# Fitting a minibinder to a PhyR protein

A tryptophan sits on a loop beside arginine-rich helices and a stretch of leucines and valines. This is the site on our target, a PhyR sigma2 domain-containing protein from Caenispirillum bisanense, and facing it is a 65-residue minibinder. Every structure and binding effect here comes from computer prediction, not experiment.

The target sequence: MLDASALRHHLPRLRRHAYLLTGSRMAADCAVAMAVARLPRDPSRRPQAPSLTAVFRELHAATEQLVCPADDGLPPLHVRLLALPAEQRGLVVLVTVEWVSLDEACAVCDVAPHHGPELLAEGRAALEARYRPGRLSRAL

The starting binder: MKLYILYEFNGYYLAKDEDNNYYLYDEDGKLVSSIYDPDFIELILLASLKFAKKGGRPIKVIEVE

The predicted pose of the binder on its target:
């Protein structure tokens, strides 16, 4: 599914995803490097080349292992995202930003699928509550 | 490649590609975003939340090189 060329094309997306989860540019870059290093290198010895879901699973695991302070100057909405419970944060970013199916997002985050809809809805509501957008986003 | 235009606002448009990379273009069609720009991060999050609430269809799809 993802050879080295396709994976390179996805690197900006993966960096953004890891940045959303961590709030740290350093942690995001490290997490991507760790996730890539953990993917199968020899498809002839493994059942299949990694799927995008497998890449996200490794990326989420890597972000959990890294302990870095969030960068200065994060937008308030990003700060709200970081304050969510980890399961809600993961589901919101995967489903809402990355357009991953809820079932796949639950698998990535180790969430029982029947809990997914409520956790996702709670995370979205917490982000939106009385939010005042900055200048660029105000016209949305 | 295909670009899916999600929003047009104040002389900008927010788009994504088939691999879900996000792009912000100005009124002249110039790309004006970077991965870690805090204003762009806020825009992606807020636009994605609004798009999800509306059952999300792109405004239009364009083909680019």
């Amino acid at each position: 599914m993802l050879d080295a060329s396709a994976l390179r094309h996805h690197l900006p997306r993966l960096r953004r995803h890891a940045y959303l989860l961590t709030g740290s540019r350093m942690a995001a870059d490290c997490a991507v490097a760790m996730a890539v290093a953990r993917l199968p290198r020899d498809p002839s010895r493994r059942p299949q080349a990694p799927s995008l879901t497998a890449v996200f699973r490794e990326l989420h695991a890597a972000t959990e292992q890294l302990v870095c302070p969030a960068d200065d100057g994060l937008p308030p909405l990003h700060v709200r995202l970081l304050a969510l419970p980890a399961e809600q944060r993961g589901l919101v970013v995967l489903v809402t930003v990355e357009w991953v199916s809820l079932d796949e997002a639950c698998a990535v985050c180790d969430v029982a699928p029947h809990h997914g809809p409520e956790l996702l809805a709670e995370g979205r509501a917490a982000l939106e509550a009385r939010y005042r957008p900055g200048r660029l986003s105000r016209a949305l | 490649m295909k670009l899916y235009i999600l929003y047009e606002f104040n002389g900008y448009y927010l788009a994504k590609d088939e691999d879900n990379n996000y792009y912000l273009y100005d009124e002249d069609g110039k790309l004006v975003s970077s991965i870690y720009d805090p204003d762009f991060i806020e825009l992606i999050l807020l636009a994605s939340l609004k798009f999800a609430k509306k059952g999300g269809r792109p405004i239009k799809v364009i083909e680019v090189e």

Each round edits the best binder so far, called the parent, and is compared with it.

1. Which direction does binding move with D39H? Downward, the prediction says. Asp39, in the binder's helix, rests against the target's Leu136, while histidine only brushes the target's Pro75. Nearby, binder Ile41 loses target His78. The ring may unsettle this end of the helix, and the parent stays.

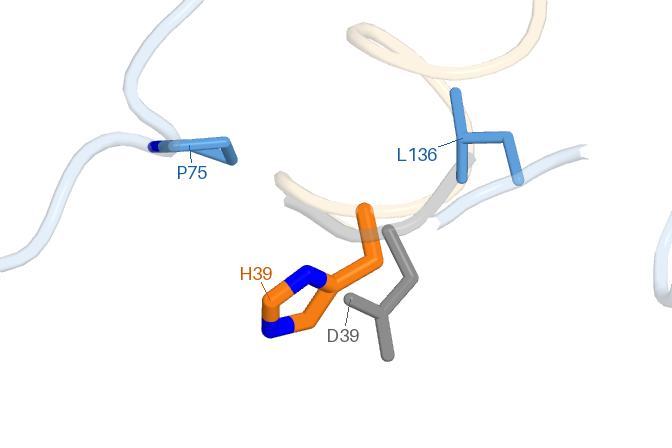
D39H near the target's Pro75 and Leu136, with the old side chain gray, the new one orange and target residues blue. Here and below, any dashes link polar atoms that lie close in one sampled model; a bond that most other predictions lack is treated as absent in the text.

2. Is binding lost with Y36F and L49F? Yes, predicted binding falls steeply, and the binder cannot be placed reliably. Its loop residue Tyr36 lies against the target's Tyr19 and Arg25 and hydrogen-bonds to Asp29, which phenylalanine's side chain cannot do. Its helix residue Leu49 nestles among the target's Thr96, Arg124, Leu127 and Glu128, where a ring may not fit. Either edit could be responsible, and neither is kept.

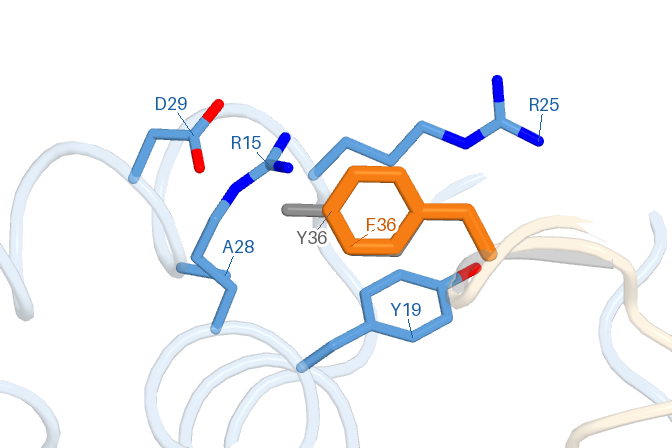
Y36F beside the target's Arg15, Tyr19, Arg25 and Asp29.

3. Is I41L a favourable change? It is predicted to be about neutral. Ile41, on the binder's helix, touches the target's Tyr19, Leu20 and His78. Leucine keeps Tyr19 and trades the others for Arg16. A hydrophobic side chain of equal size seems to serve as well, so the parent stands.

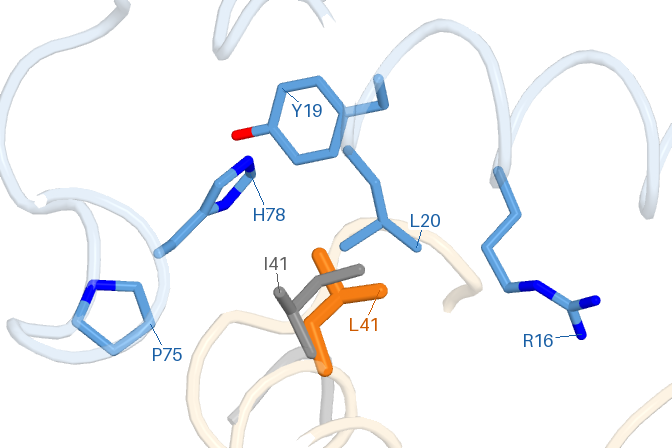
I41L among the target's Arg16, Tyr19, Leu20 and His78.

4. Could I41A give the binder a tighter hold? No, the modelled hold is looser. Of isoleucine's three partners on the target, alanine reaches only Tyr19. Taken with the leucine result, this suggests that the position needs some bulk to fill the space. Ile41 remains.

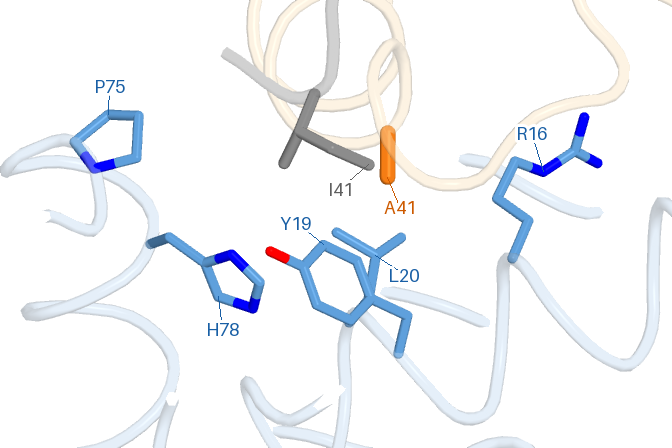
I41A with the target's Tyr19, Leu20 and His78.

5. Could F9A and N20S cost the binder some grip? No, the predicted grip tightens. Phe9, on the binder's first strand, leans on the target's Ala139, which alanine hardly reaches. On the third strand, Ser20 keeps Asn20's contacts, including hydrogen bonds to the backbone of target Val97 and Glu98, and adds one to target Arg13. A compact polar side chain may suit this spot, though the credit cannot be divided. Both edits enter the parent.

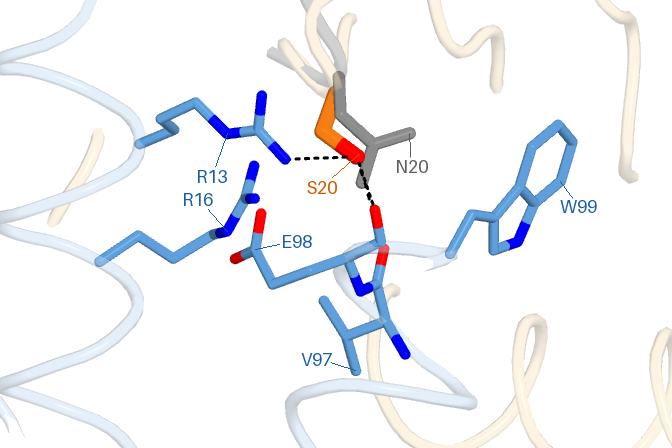
N20S among the target's Arg13, Arg16, Val97 and Glu98.

6. Which way does binding go with Y36I and L49D? Sharply downward in the prediction, with no dependable placement of the binder. In this parent, Tyr36 hydrogen-bonds to the target's Arg15 and Asp29, which isoleucine's side chain cannot do. Aspartate at 49 brings a charge to where leucine meets the target's Leu77 and Leu127. Either change could be costly, and both are dropped.

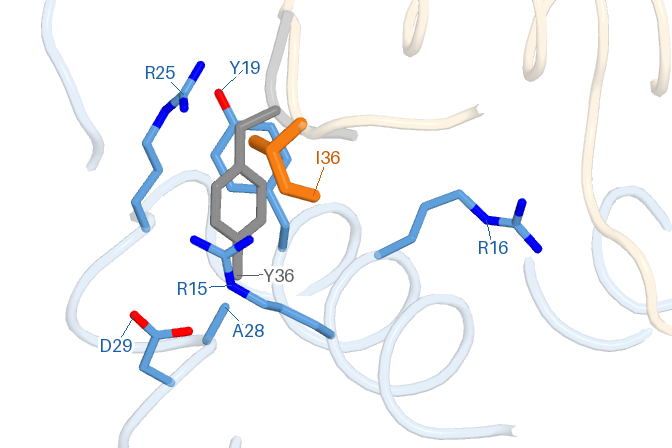
Y36I near the target's Arg15, Tyr19, Arg25 and Asp29.

7. Is binding lost with P38D and S48Q? Yes, it is expected to decline. In the binder's helix, Asp38 keeps proline's contact with target Pro75, and adds a hydrogen bond to Tyr19 and a salt bridge to Arg25. Ser48 fits against the target's Thr96 and Val97, whereas glutamine bonds to the Thr96 backbone and loses Val97. Binder Leu45 also leaves target Leu81. The new polar bonds perhaps fail to repay the lost packing, and the parent is unchanged.

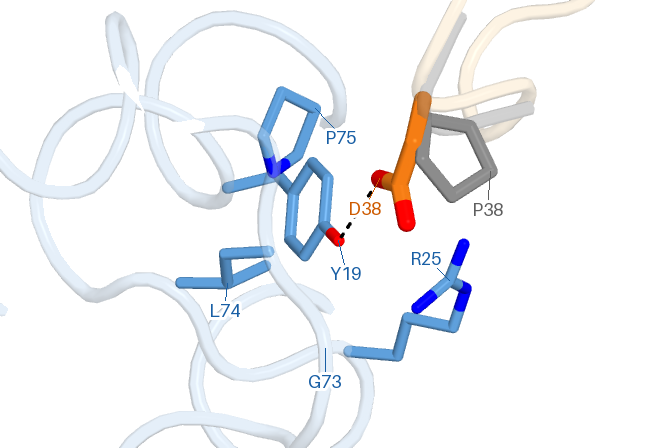
P38D beside the target's Tyr19, Arg25 and Pro75.

8. Do Y22D and L46T make a favourable pair? No, they are predicted to be strongly unfavourable. Tyr22, on the binder's third strand, lies against the target's Arg16 and Val97 and bonds to the Val97 backbone. Aspartate swaps all this for a salt bridge to Arg16. In the helix, threonine at 46 gains a hydrogen bond to target Ser137 but gives up leucine's contacts with Leu77 and Tyr131. Both edits shed packing, a likely cause, and both are discarded.

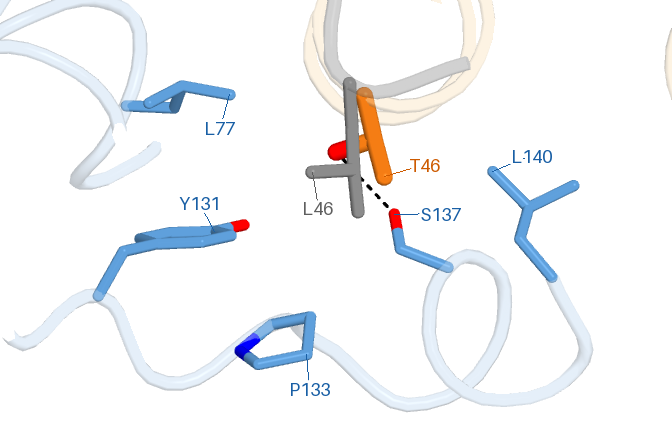
L46T with the target's Leu77, Tyr131, Ser137 and Leu140.

9. Could L43F and K53Y tighten the hold? No, the computed hold is much looser. Leu43, in the binder's helix, touches target Leu140, while phenylalanine only grazes Leu136. Binder Lys53 forms a salt bridge with target Glu128. Tyrosine lies against Glu128 and Arg124 but has no positive charge to offer. The lost pairing may matter, though its share is unknown, and the parent stays.

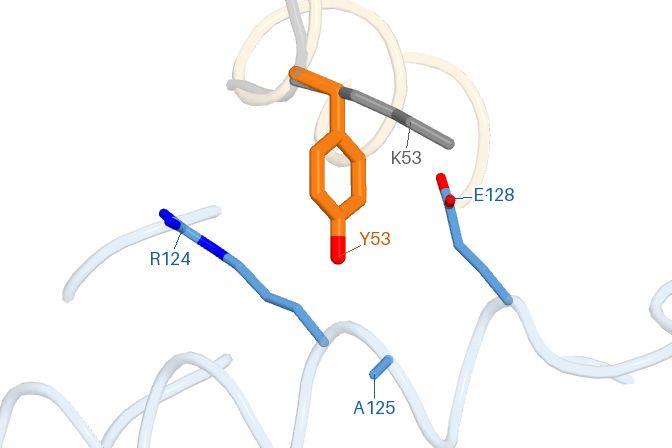
K53Y next to the target's Arg124 and Glu128.

10. Could S20Y and F51Y cost some grip? Yes, the predicted grip loosens greatly. Tyrosine at binder position 20 reaches the target's Trp99 but loses serine's hydrogen bonds to Arg13 and to the backbone of Val97 and Glu98. At 51, in the helix, either ring rests on Trp99. The contacts point toward position 20, although the edits are not separated here. Neither goes forward.

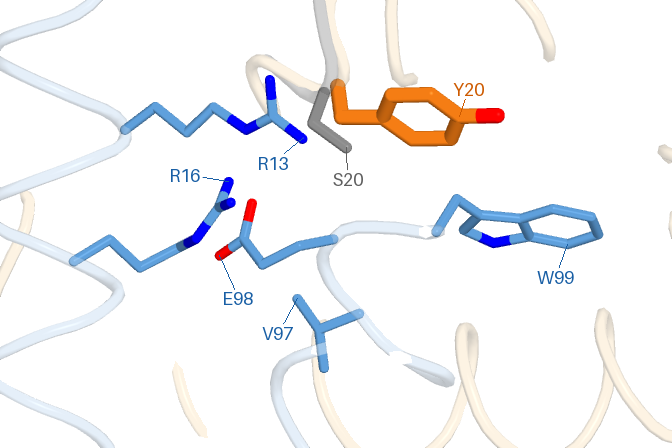
S20Y among the target's Arg13, Val97, Glu98 and Trp99.

11. Which direction does binding move with Y36D? Upward, as modelled. The binder's loop gives up tyrosine's packing and its hydrogen bonds to the target's Arg15 and Asp29. In return, aspartate forms a salt bridge with Arg15, and its backbone bonds to Arg25. A negative charge appears to suit this pair of target arginines, and Asp36 joins the parent.

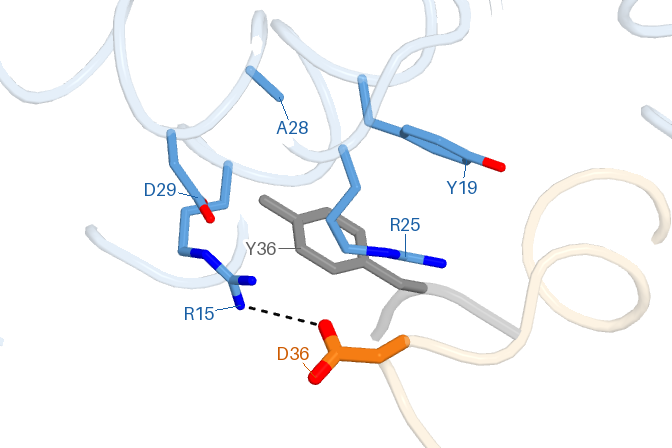
Y36D with the target's Arg15, Tyr19, Arg25 and Asp29.

12. Is binding lost with L49E? Yes, predicted binding drops heavily, and no trustworthy complex emerges. Binder Leu49 sits against the target's Thr96, Arg124 and Leu127, and this time it changes alone. Even with an arginine nearby, the pocket seems to want leucine's shape and hydrophobic surface. Leu49 stays.

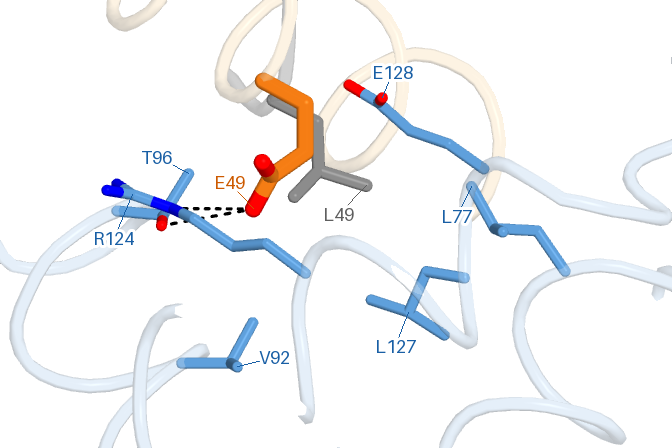
L49E among the target's Thr96, Arg124, Leu127 and Glu128.

13. Are L45P and L49Y favourable changes? No, they are modelled as highly unfavourable, and the binder's position becomes uncertain. Its Leu45 presses against the target's Leu77 and Leu81, and a proline there risks kinking the helix. Tyrosine at 49, like phenylalanine earlier, may be too large for leucine's pocket. Either could explain the fall, and both are set aside.

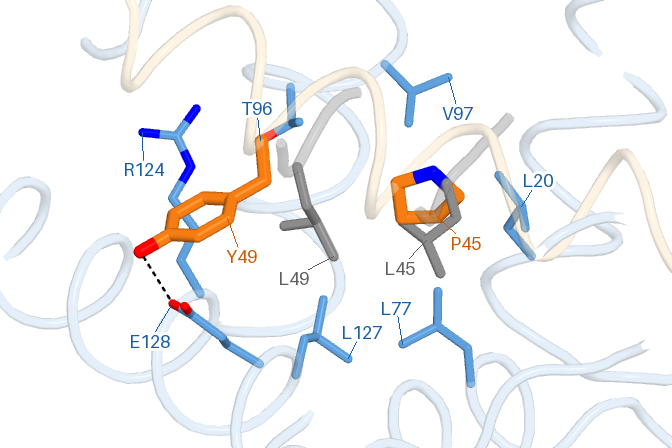
L49Y and L45P near the target's Leu77, Thr96, Arg124 and Leu127.

14. Could D36W and L43S give a tighter hold? No, a looser one is predicted. Tryptophan spreads over the target's Arg15, Tyr19, Arg25 and Ala28 but forfeits aspartate's salt bridge. Binder Leu43 meets the target's Leu136, Ser137 and Leu140 in this parent, while serine just skims Leu136. The broad ring evidently does not offset what the pair removes, so the parent stands.

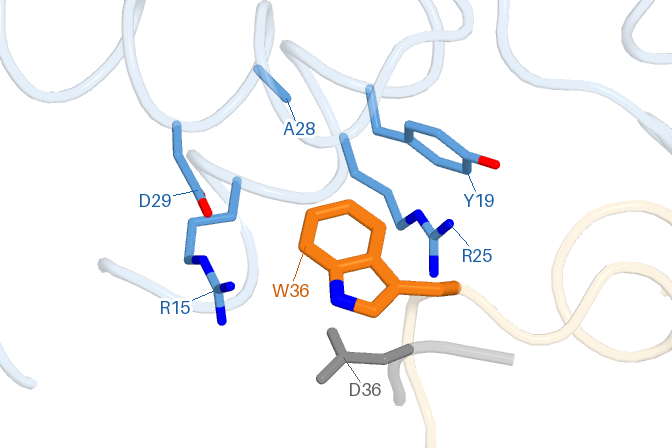
D36W beside the target's Arg15, Tyr19, Arg25 and Ala28.

15. Could L43S and F51S cost the binder some grip? Yes, a great deal, by the prediction. Ser43 again makes only glancing contact with target Leu136. Binder Phe51 rests on target Trp99, whereas serine finds no lasting partner. The drop exceeds the previous round's, which shares L43S, hinting that the ring at 51 matters, though the backgrounds differ at 36. Neither edit is kept.

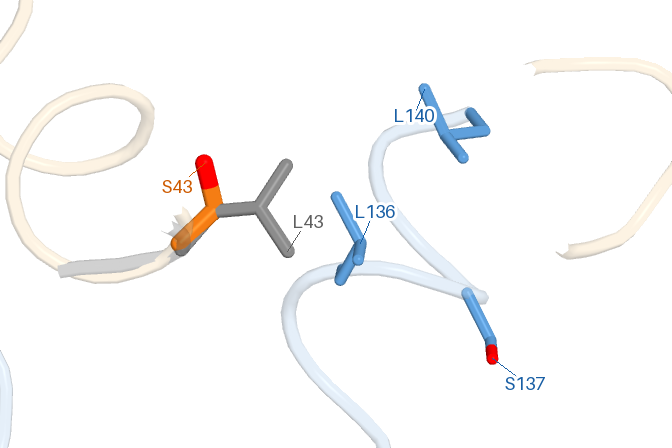
L43S near the target's Leu136, Ser137 and Leu140.

16. Which way does binding move with N10D and L24K? Upward, in the prediction. Asn10, in a binder loop, bonds to the backbone of target Ala139, and Leu24, on the third strand, touches the target's Leu136 and Leu140. Neither replacement keeps a stable contact with the target. Elsewhere, binder Lys16 gains a bond to the target's Val97 backbone, and binder Ser20 gains one to Arg16 while losing others. These contacts do not clearly explain the gain. Both edits are carried forward.

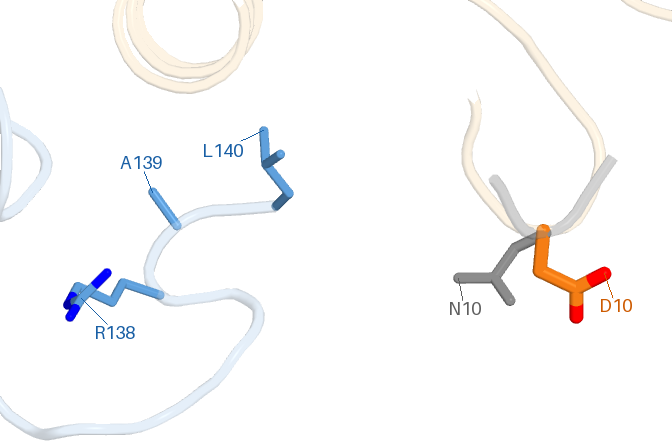
N10D near the target's Arg138, Ala139 and Leu140.

The best design combines F9A, N10D, N20S, L24K and Y36D. It is predicted to bind far better than the starting binder, with a confidently modelled interface.

Its sequence: MKLYILYEADGYYLAKDEDSNYYKYDEDGKLVSSIDDPDFIELILLASLKFAKKGGRPIKVIEVE

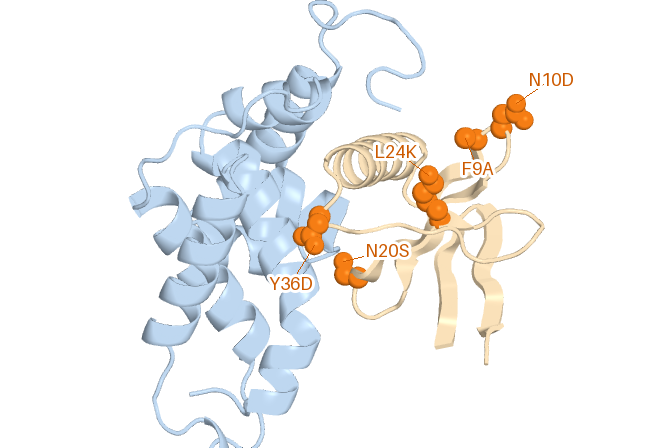
The final complex, with the target pale blue, the binder pale orange and side chains that differ from the start as orange spheres.

For this target, the predictions favour a binder helix with a hydrophobic face. Leu45 and Leu46 meet the target's Leu77, and leucine or isoleucine at 41 covers its Tyr19. Leu49 fills the pocket by the target's Thr96, Arg124 and Leu127. Every design with an acid or a ring there loses its reliable placement, though only glutamate is tried alone. The better-predicted designs also keep a small Ser48, an aromatic Phe51 against target Trp99 and a positive Lys53 opposite target Glu128.

Outside the helix, the predictions favour aspartate at 36 for the target's Arg15 and Arg25, a small polar residue at 20, and Tyr22 against the target's Arg16 and Val97. Some contacts with the target's tail, around Ala139, appear dispensable. The predictions discourage histidine at 39, alanine at 41 and, on the evidence of paired edits, a bulky ring at 20, proline at 45, serine at 43 or 51, and trading snug packing for an extra polar bond along the helix or at 22.